Scientist: The target is a snake toxin-like domain protein from common carp: MGTLSNLLFLLLTVHSVNALKCYVCGSATTNQECNKSEQDCQAPLDTCMTTVGTLGGFTAISKTCSNSKLCTSAAAIASVDNNGNGVQVIIK

The starting nanobody, numbered sequentially along its chain, is: QVQLQESGGGLVQAGGSLRLSCAASGNFLSNVLTGWYRQAPGKEREFVAGILRSNTYYADSVKGRFTISRDNAKNTVYLQMNSLKPEDTAVYYCAAVDVSSRLFYWGQGTQVTVSS

Folding the sequences together gives this model.
């Protein structure tokens, strides 16, 4: 009884050994400020997403754990006008 | 839906002052990049000032005369405009970028007219 339970517990604890790590910040004005905190991404999150917003040369950055589908769709619909105002998504 | 509402525009003589307000519902403006643009008739819209938390940024043409600030309790961003010049005459627009939600918002605009 104890031996089987210990094996099952061991199997459950080993299956998540290599979680993706991403920087996480809600909004920051520089990468240095944004890159102060990392988190292990919980499955099924497998992608680090960076979003950059700009008003007239003044920028803000957000980083988070995400998934490849969200990052691809967000990058496809993001837009920046000719004056640099808007939002960009960077997939790493 | 977030809506940005500007107020405080009007007619003022050169050398005078006005304070513009940009209000939003909820606690939206506390964590988003917010700023002011202006557009004079026949000209392109131009950046005036921006704020994110304690960080501020100004166009060269308004530095030392205009001050941007935020009151989080009122969910409002202000533009204090001092030493106004006829060249400051424009419609002033509030704009906001929520980078975490990837959303961009414009206000409706408020007219500022500076008479000589």
């Amino acid at each position: 009884m104890g031996t089987l339970s210990n094996l099952l517990f061991l199997l459950l604890t080993v299956h998540s050994v290599n979680a993706l790590k991403c920087y996480v910040c809600g909004s920051a004005t520089t990468n240095q400020e944004c890159n102060k905190s990392e988190q292990d991404c919980q499955a099924p999150l497998d992608t680090c997403m960076t979003t950059v917003g700009t008003l007239g040369g003044f920028t803000a950055i957000s980083k988070t754990c995400s998934n490849s589908k969200l990052c691809t769709s967000a990058a496809a619909i993001a837009s920046v006008d000719n004056n640099g105002n808007g939002v960009q998504v960077i997939i790493k | 839906q977030v809506q940005l509402q500007e107020s405080g525009g009007g007619l003022v003589q050169a050398g005078g002052s006005l304070r513009l307000s940009c209000a939003a519902s909820g606690n939206f403006l506390s964590n988003v990049l917010t700023g002011w643009y202006r557009q004079a008739p026949g000209k392109e819209r131009e950046f005036v000032a921006g704020i994110l938390r304690s960080n501020t940024y100004y166009a060269d043409s308004v530095k030392g005369r205009f001050t941007i600030s935020r009151d989080n309790a009122k969910n409002t961003v202000y533009l204090q405009m001092n030493s106004l010049k006829p060249e400051d005459t424009a419609v002033y627009y509030c704009a906001a970028v929520d980078v975490s939600s990837r959303l961009f918002y414009w206000g409706q605009g408020t007219q500022v007219t500076v008479s000589s």

Where does it sit?

Colleague: Mainly on target strands carrying Thr51, Leu55, Phe58 and Ala60, and on the loop around Ser27. All structures and binding outcomes here are computed, not measured.

Scientist: The first step is V97I, in CDR3, where valine touches the target's Gly53 and Leu55. What happens?

Colleague: It ranks better and becomes the current lead. Isoleucine also reaches target Thr54, so its extra carbon probably fills spare room. The binder's Asn31 gains a backbone hydrogen bond to target Ser27.

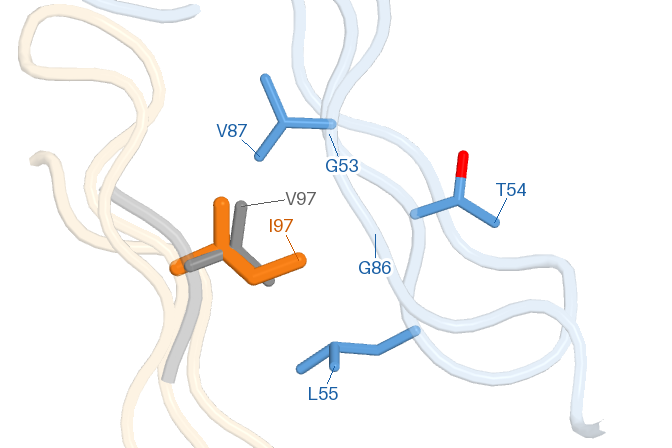
V97I near target Gly53, Thr54 and Leu55, with the old side chain gray, the new one orange and target residues blue. In every panel, a dashed line is a polar contact in that particular model; the text counts only contacts that most of the models share.

Scientist: And S100V? That CDR3 serine only grazes target Gly26 and Ser62.

Colleague: It is predicted to be harmless, but isn't kept. Valine rests on Gly26 while the binder's Val99 loses target Ser27, perhaps an even trade.

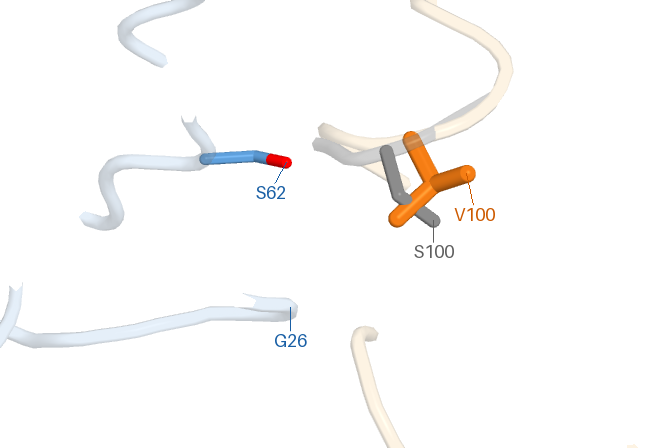
S100V beside target Gly26 and Ser62.

Scientist: What about L33I+R53K? In CDR1, Leu33 lies against target Thr54, Leu55, Phe58, Thr59 and Ala60. In CDR2, Arg53 hydrogen-bonds to target Ser27 and forms a salt bridge with Glu33.

Colleague: Predicted affinity is lower, so both are dropped. Isoleucine loses Thr54, and lysine keeps only the bond to Ser27's backbone. Either loss might matter.

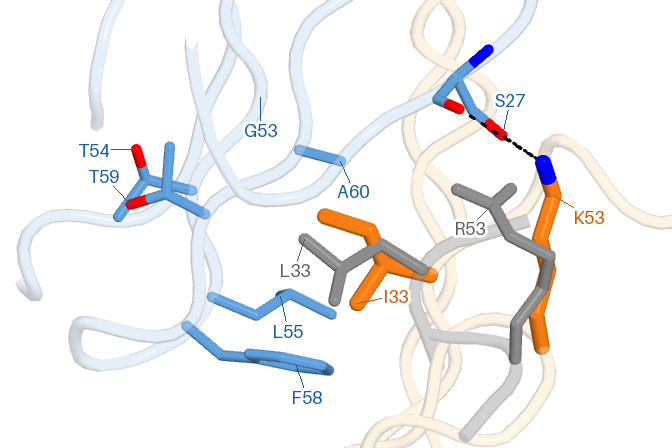
L33I+R53K with target Ser27, Thr54, Leu55 and Phe58.

Scientist: Take L29I+L33I+Y57K. CDR1's Leu29 has no steady contact, Leu33 sits as before, and CDR2's Tyr57 leans on target Gly57 and Phe58.

Colleague: This ranks better and is now the current lead. Ile29 stays unengaged, Ile33 again loses Thr54, and Lys57 hydrogen-bonds to Gly57's backbone while touching Phe58. Binder residues Ala95, Ile97 and Val99 pick up target Leu55, Val87 and Thr51 respectively, while Tyr37, Phe47 and Leu52 shed contacts. CDR3 may be seated more snugly, but no single mutation can take the credit.

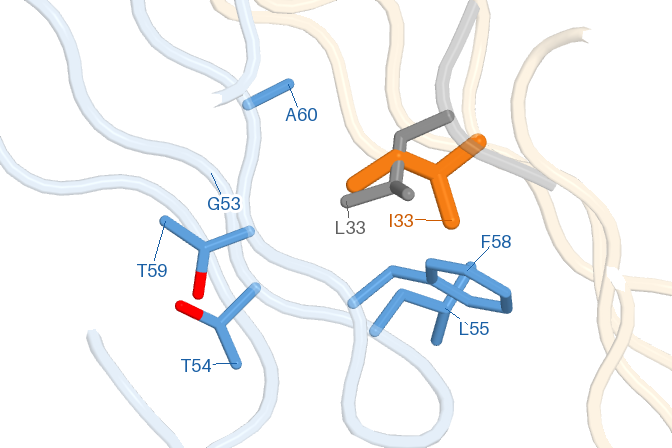
L33I among target Thr54, Leu55, Phe58 and Ala60.

Scientist: How does I33Y+S100Q+R102Y fare? Ile33 covers target Leu55 and Phe58 through Ala60. In CDR3, Ser100 meets target Gly26, and Arg102 meets Met49 and Thr51.

Colleague: It ranks far worse, with no reliable binding arrangement. Tyrosine may crowd position 33, though the other mutations could be responsible.

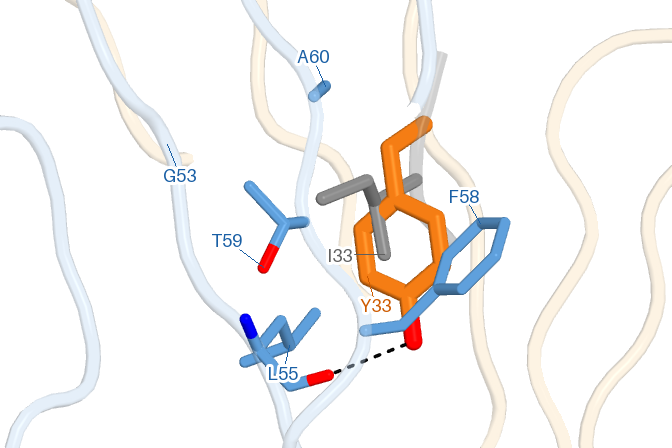
I33Y near target Leu55, Phe58 and Ala60.

Scientist: And A95Y+A96L+R102W, all in CDR3? Ala95 touches target Leu55, Ala96 just brushes it, and Arg102 lies on Met49 and Thr51.

Colleague: That is predicted to be very harmful, and the nanobody's placement becomes uncertain. Three larger side chains may simply not fit.

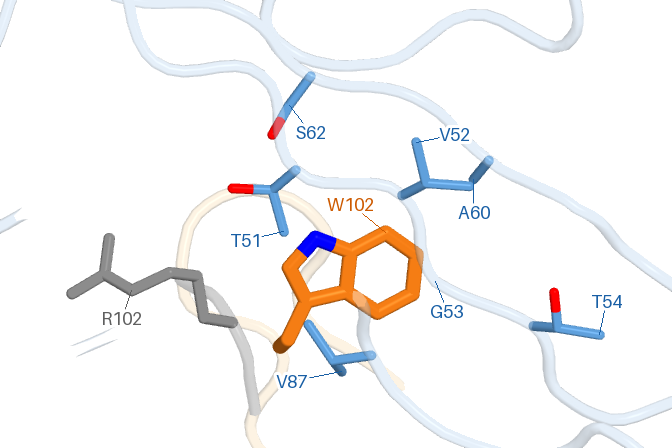
R102W near target Thr51, Ala60 and Val87.

Scientist: Consider L52G+A96T+V99R. CDR2's Leu52 contacts target Thr29 and Phe58, and Ala96 skims Leu55. CDR3's Val99 nestles among target Ser27, Thr51, Val52, Ala60, Ile61 and Ser62.

Colleague: Predicted affinity is much lower, and no trustworthy complex emerges. Glycine removes a hydrophobic side chain and arginine brings bulk and charge to an enclosed spot. Both are plausible causes, neither isolated.

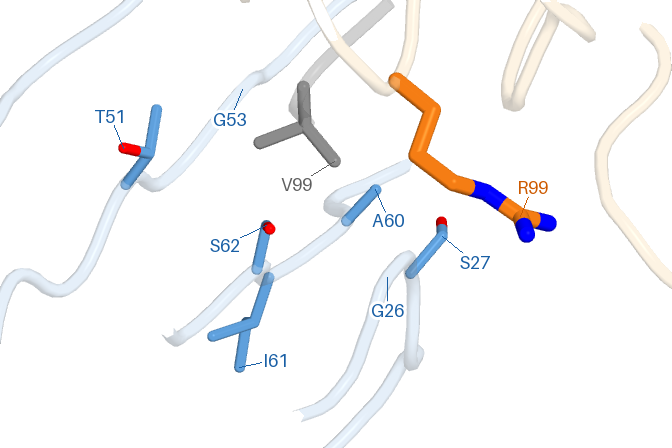
V99R laid onto the earlier design's pose, near target Thr51, Ala60 and Ser62.

Scientist: What of N31D+N55G? CDR1's Asn31 bonds through its backbone to target Ser27, and CDR2's Asn55 touches target Phe58.

Colleague: The ranking hardly moves, so the current lead stands. Aspartate touches Ser27 without that bond, and glycine scarcely reaches Phe58. Neither asparagine seems essential.

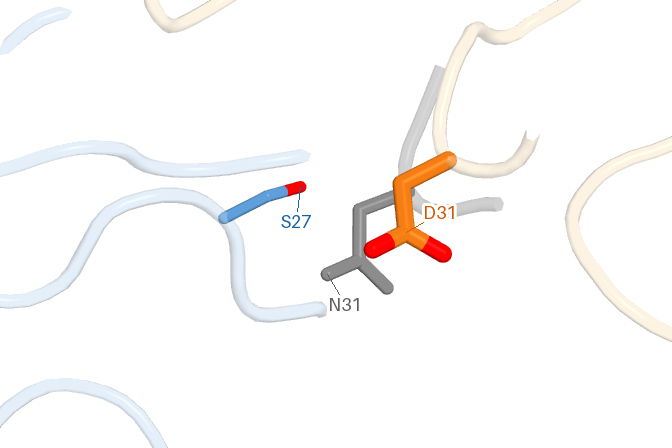
N31D beside target Ser27.

Scientist: Now R53K alone, where arginine holds the target's Ser27 backbone and Glu33?

Colleague: It is predicted to be harmless and isn't adopted. Lysine keeps both interactions this time, so either positive side chain apparently serves. The earlier setback with L33I may depend on the surrounding sequence.

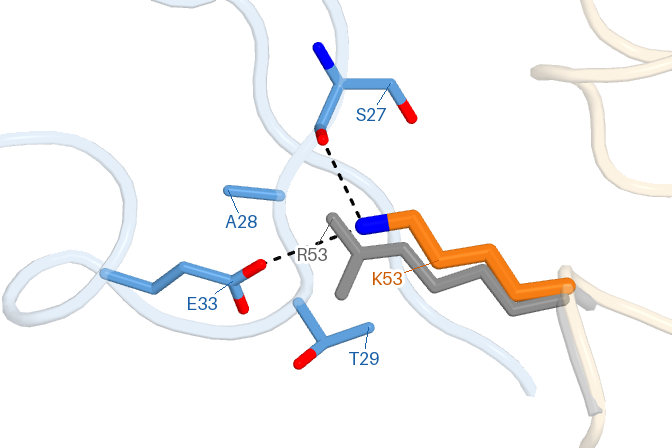
R53K with target Ser27 and Glu33.

Scientist: And N55H, replacing the asparagine against target Phe58?

Colleague: Predicted affinity is essentially unchanged, as is the current lead. Histidine also touches Phe58. With glycine tolerated too, this position looks undemanding.

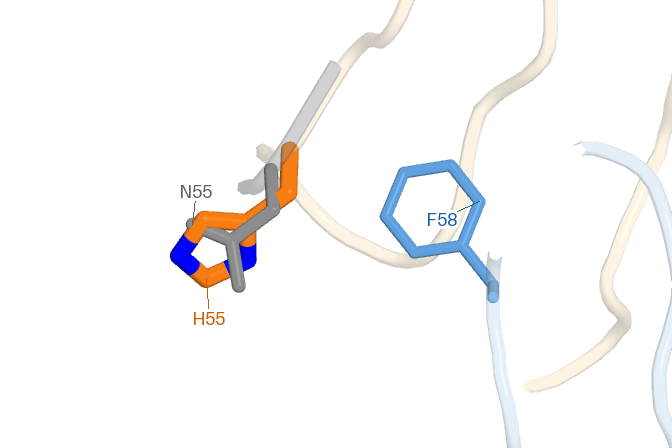
N55H beside target Phe58.

Scientist: Next is I33T+R102S. Ile33 sits on the target's Leu55 and Phe58 patch, Arg102 on Met49 and Thr51.

Colleague: The pair ranks far worse, without a dependable docking position. Both replacements are smaller and polar, so lost packing at either site could explain it.

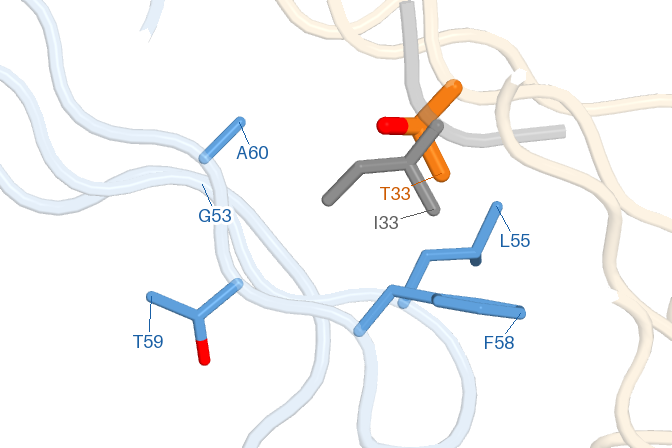
I33T near target Leu55, Phe58 and Ala60.

Scientist: What about I33N+K57Y? Ile33 covers that same patch, while Lys57 bonds to target Gly57 and touches Phe58.

Colleague: It is predicted to be strongly harmful, leaving the complex ill-defined. Tyrosine worked at 57 in the starting design, so suspicion falls on a polar asparagine facing hydrophobic residues, though that isn't isolated.

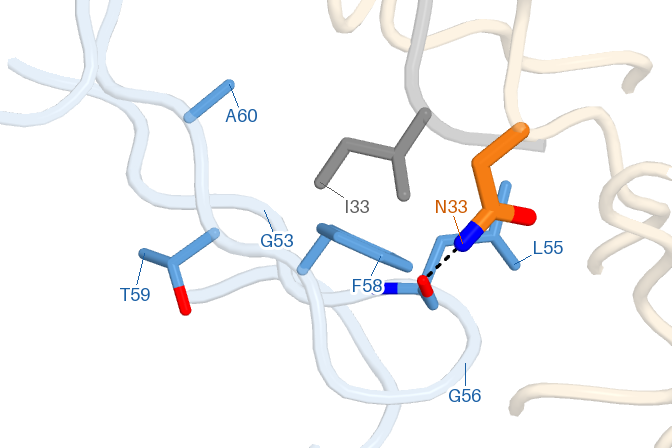
I33N near target Leu55, Phe58 and Ala60.

Scientist: And V99S, for the valine enclosed by target Thr51, Ala60, Ser62 and their neighbors?

Colleague: Predicted affinity is far lower, with no convincing fit. This single mutation suffices, suggesting that the hollow needs compact hydrophobic filling. The arginine result is consistent with that.

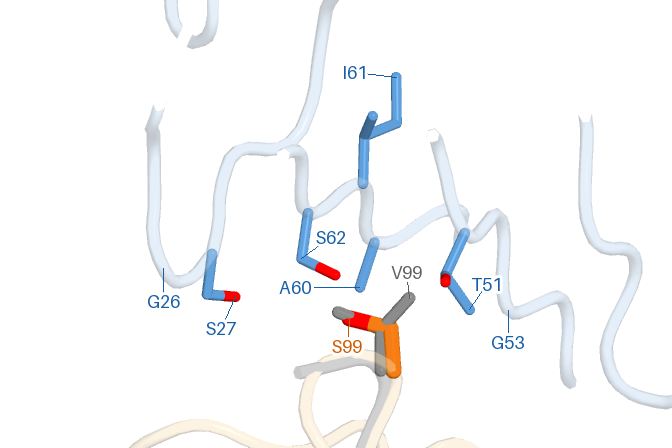
V99S among target Thr51, Ala60, Ile61 and Ser62.

Scientist: How about N31G+L103S? Asn31 makes its backbone bond to target Ser27, and CDR3's Leu103 only grazes target Val87.

Colleague: That is predicted to be helpful and becomes the current lead. Glycine keeps the bond, serine still grazes Val87, and the binder's Lys57 loses its hydrogen bond to target Gly57. The contacts don't explain the gain.

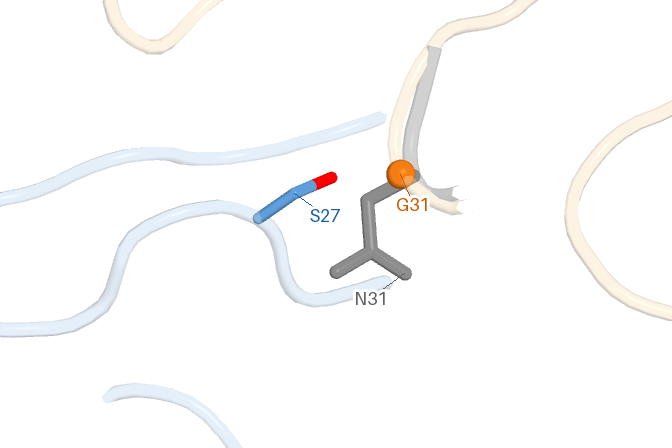
N31G beside target Ser27.

Scientist: Then R53K+S100V+R102Q? Arg53 holds target Ser27 and Glu33, Ser100 brushes Gly26 and Ser62, and Arg102 contacts Met49, Thr51 and Val89.

Colleague: It ranks about level and isn't kept. Lysine preserves both interactions, valine rests on Gly26, and glutamine retains Thr51 and Val89. The binder's Val99 again loses target Ser27. Position 102 apparently needs no charge.

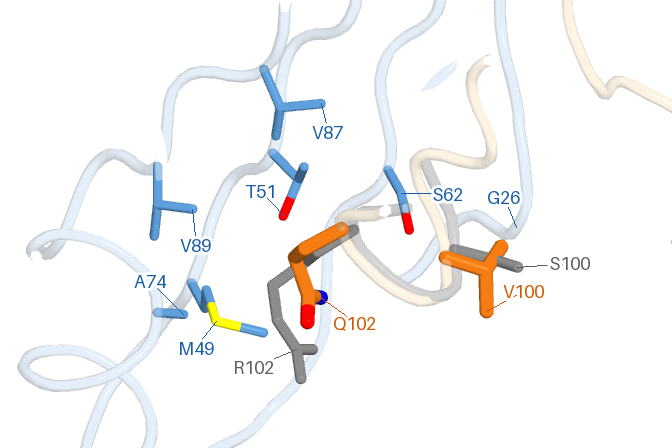
R102Q+S100V with target Gly26, Met49, Thr51 and Val89.

Scientist: And S100V+R102Q, from those same serine and arginine contacts, leaving Arg53 in place?

Colleague: Again predicted affinity barely shifts, and the current lead stays. Valine meets target Gly26, glutamine touches only Thr51, and the binder's Val99 loses Ser27. A fairly long, flexible side chain may be enough at 102.

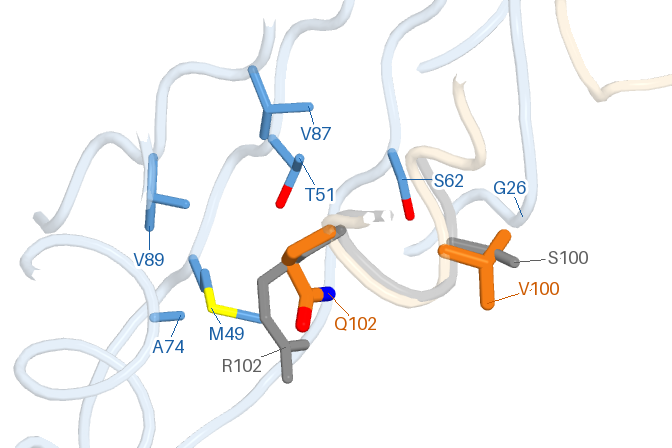
R102Q+S100V near target Gly26, Thr51 and Ser62.

Scientist: So which design is best overall?

Colleague: The one carrying L29I+N31G+L33I+Y57K+V97I+L103S. It ranks far better than the start, although its predicted interface is only moderately confident. Its sequence is: QVQLQESGGGLVQAGGSLRLSCAASGNFISGVITGWYRQAPGKEREFVAGILRSNTKYADSVKGRFTISRDNAKNTVYLQMNSLKPEDTAVYYCAAIDVSSRSFYWGQGTQVTVSS

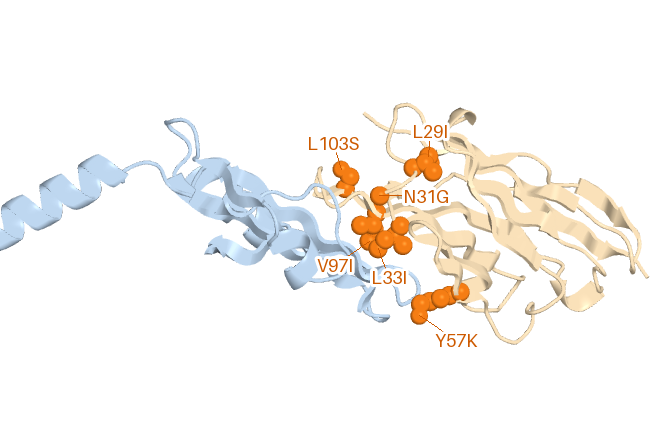
The whole final complex, with the target pale blue, the binder pale orange and side chains that differ from the start as orange spheres.

Scientist: What does this target want from a binder?

Colleague: The predictions favor medium-sized aliphatic side chains at the center: isoleucine at 97 against target Gly53 and Leu55, valine at 99 between Thr51 and Ala60, and isoleucine or leucine at 33 over Leu55 and Phe58. Binder residues Tyr37 and Phe104 also flank target Leu55, and Leu52 meets Phe58, though their separate contributions are untested.

Around that center, the predictions favor a positive residue at 53 facing target Glu33, and accept arginine or glutamine at 102. Positions 31 and 55 are forgiving, and 100 takes serine or valine. The clearest thing to avoid is serine at 99. Arginine there, polar or aromatic residues at 33, bulk at 95 and 96, and aromatics or serine at 102 also look risky, but that evidence comes only from combined mutations.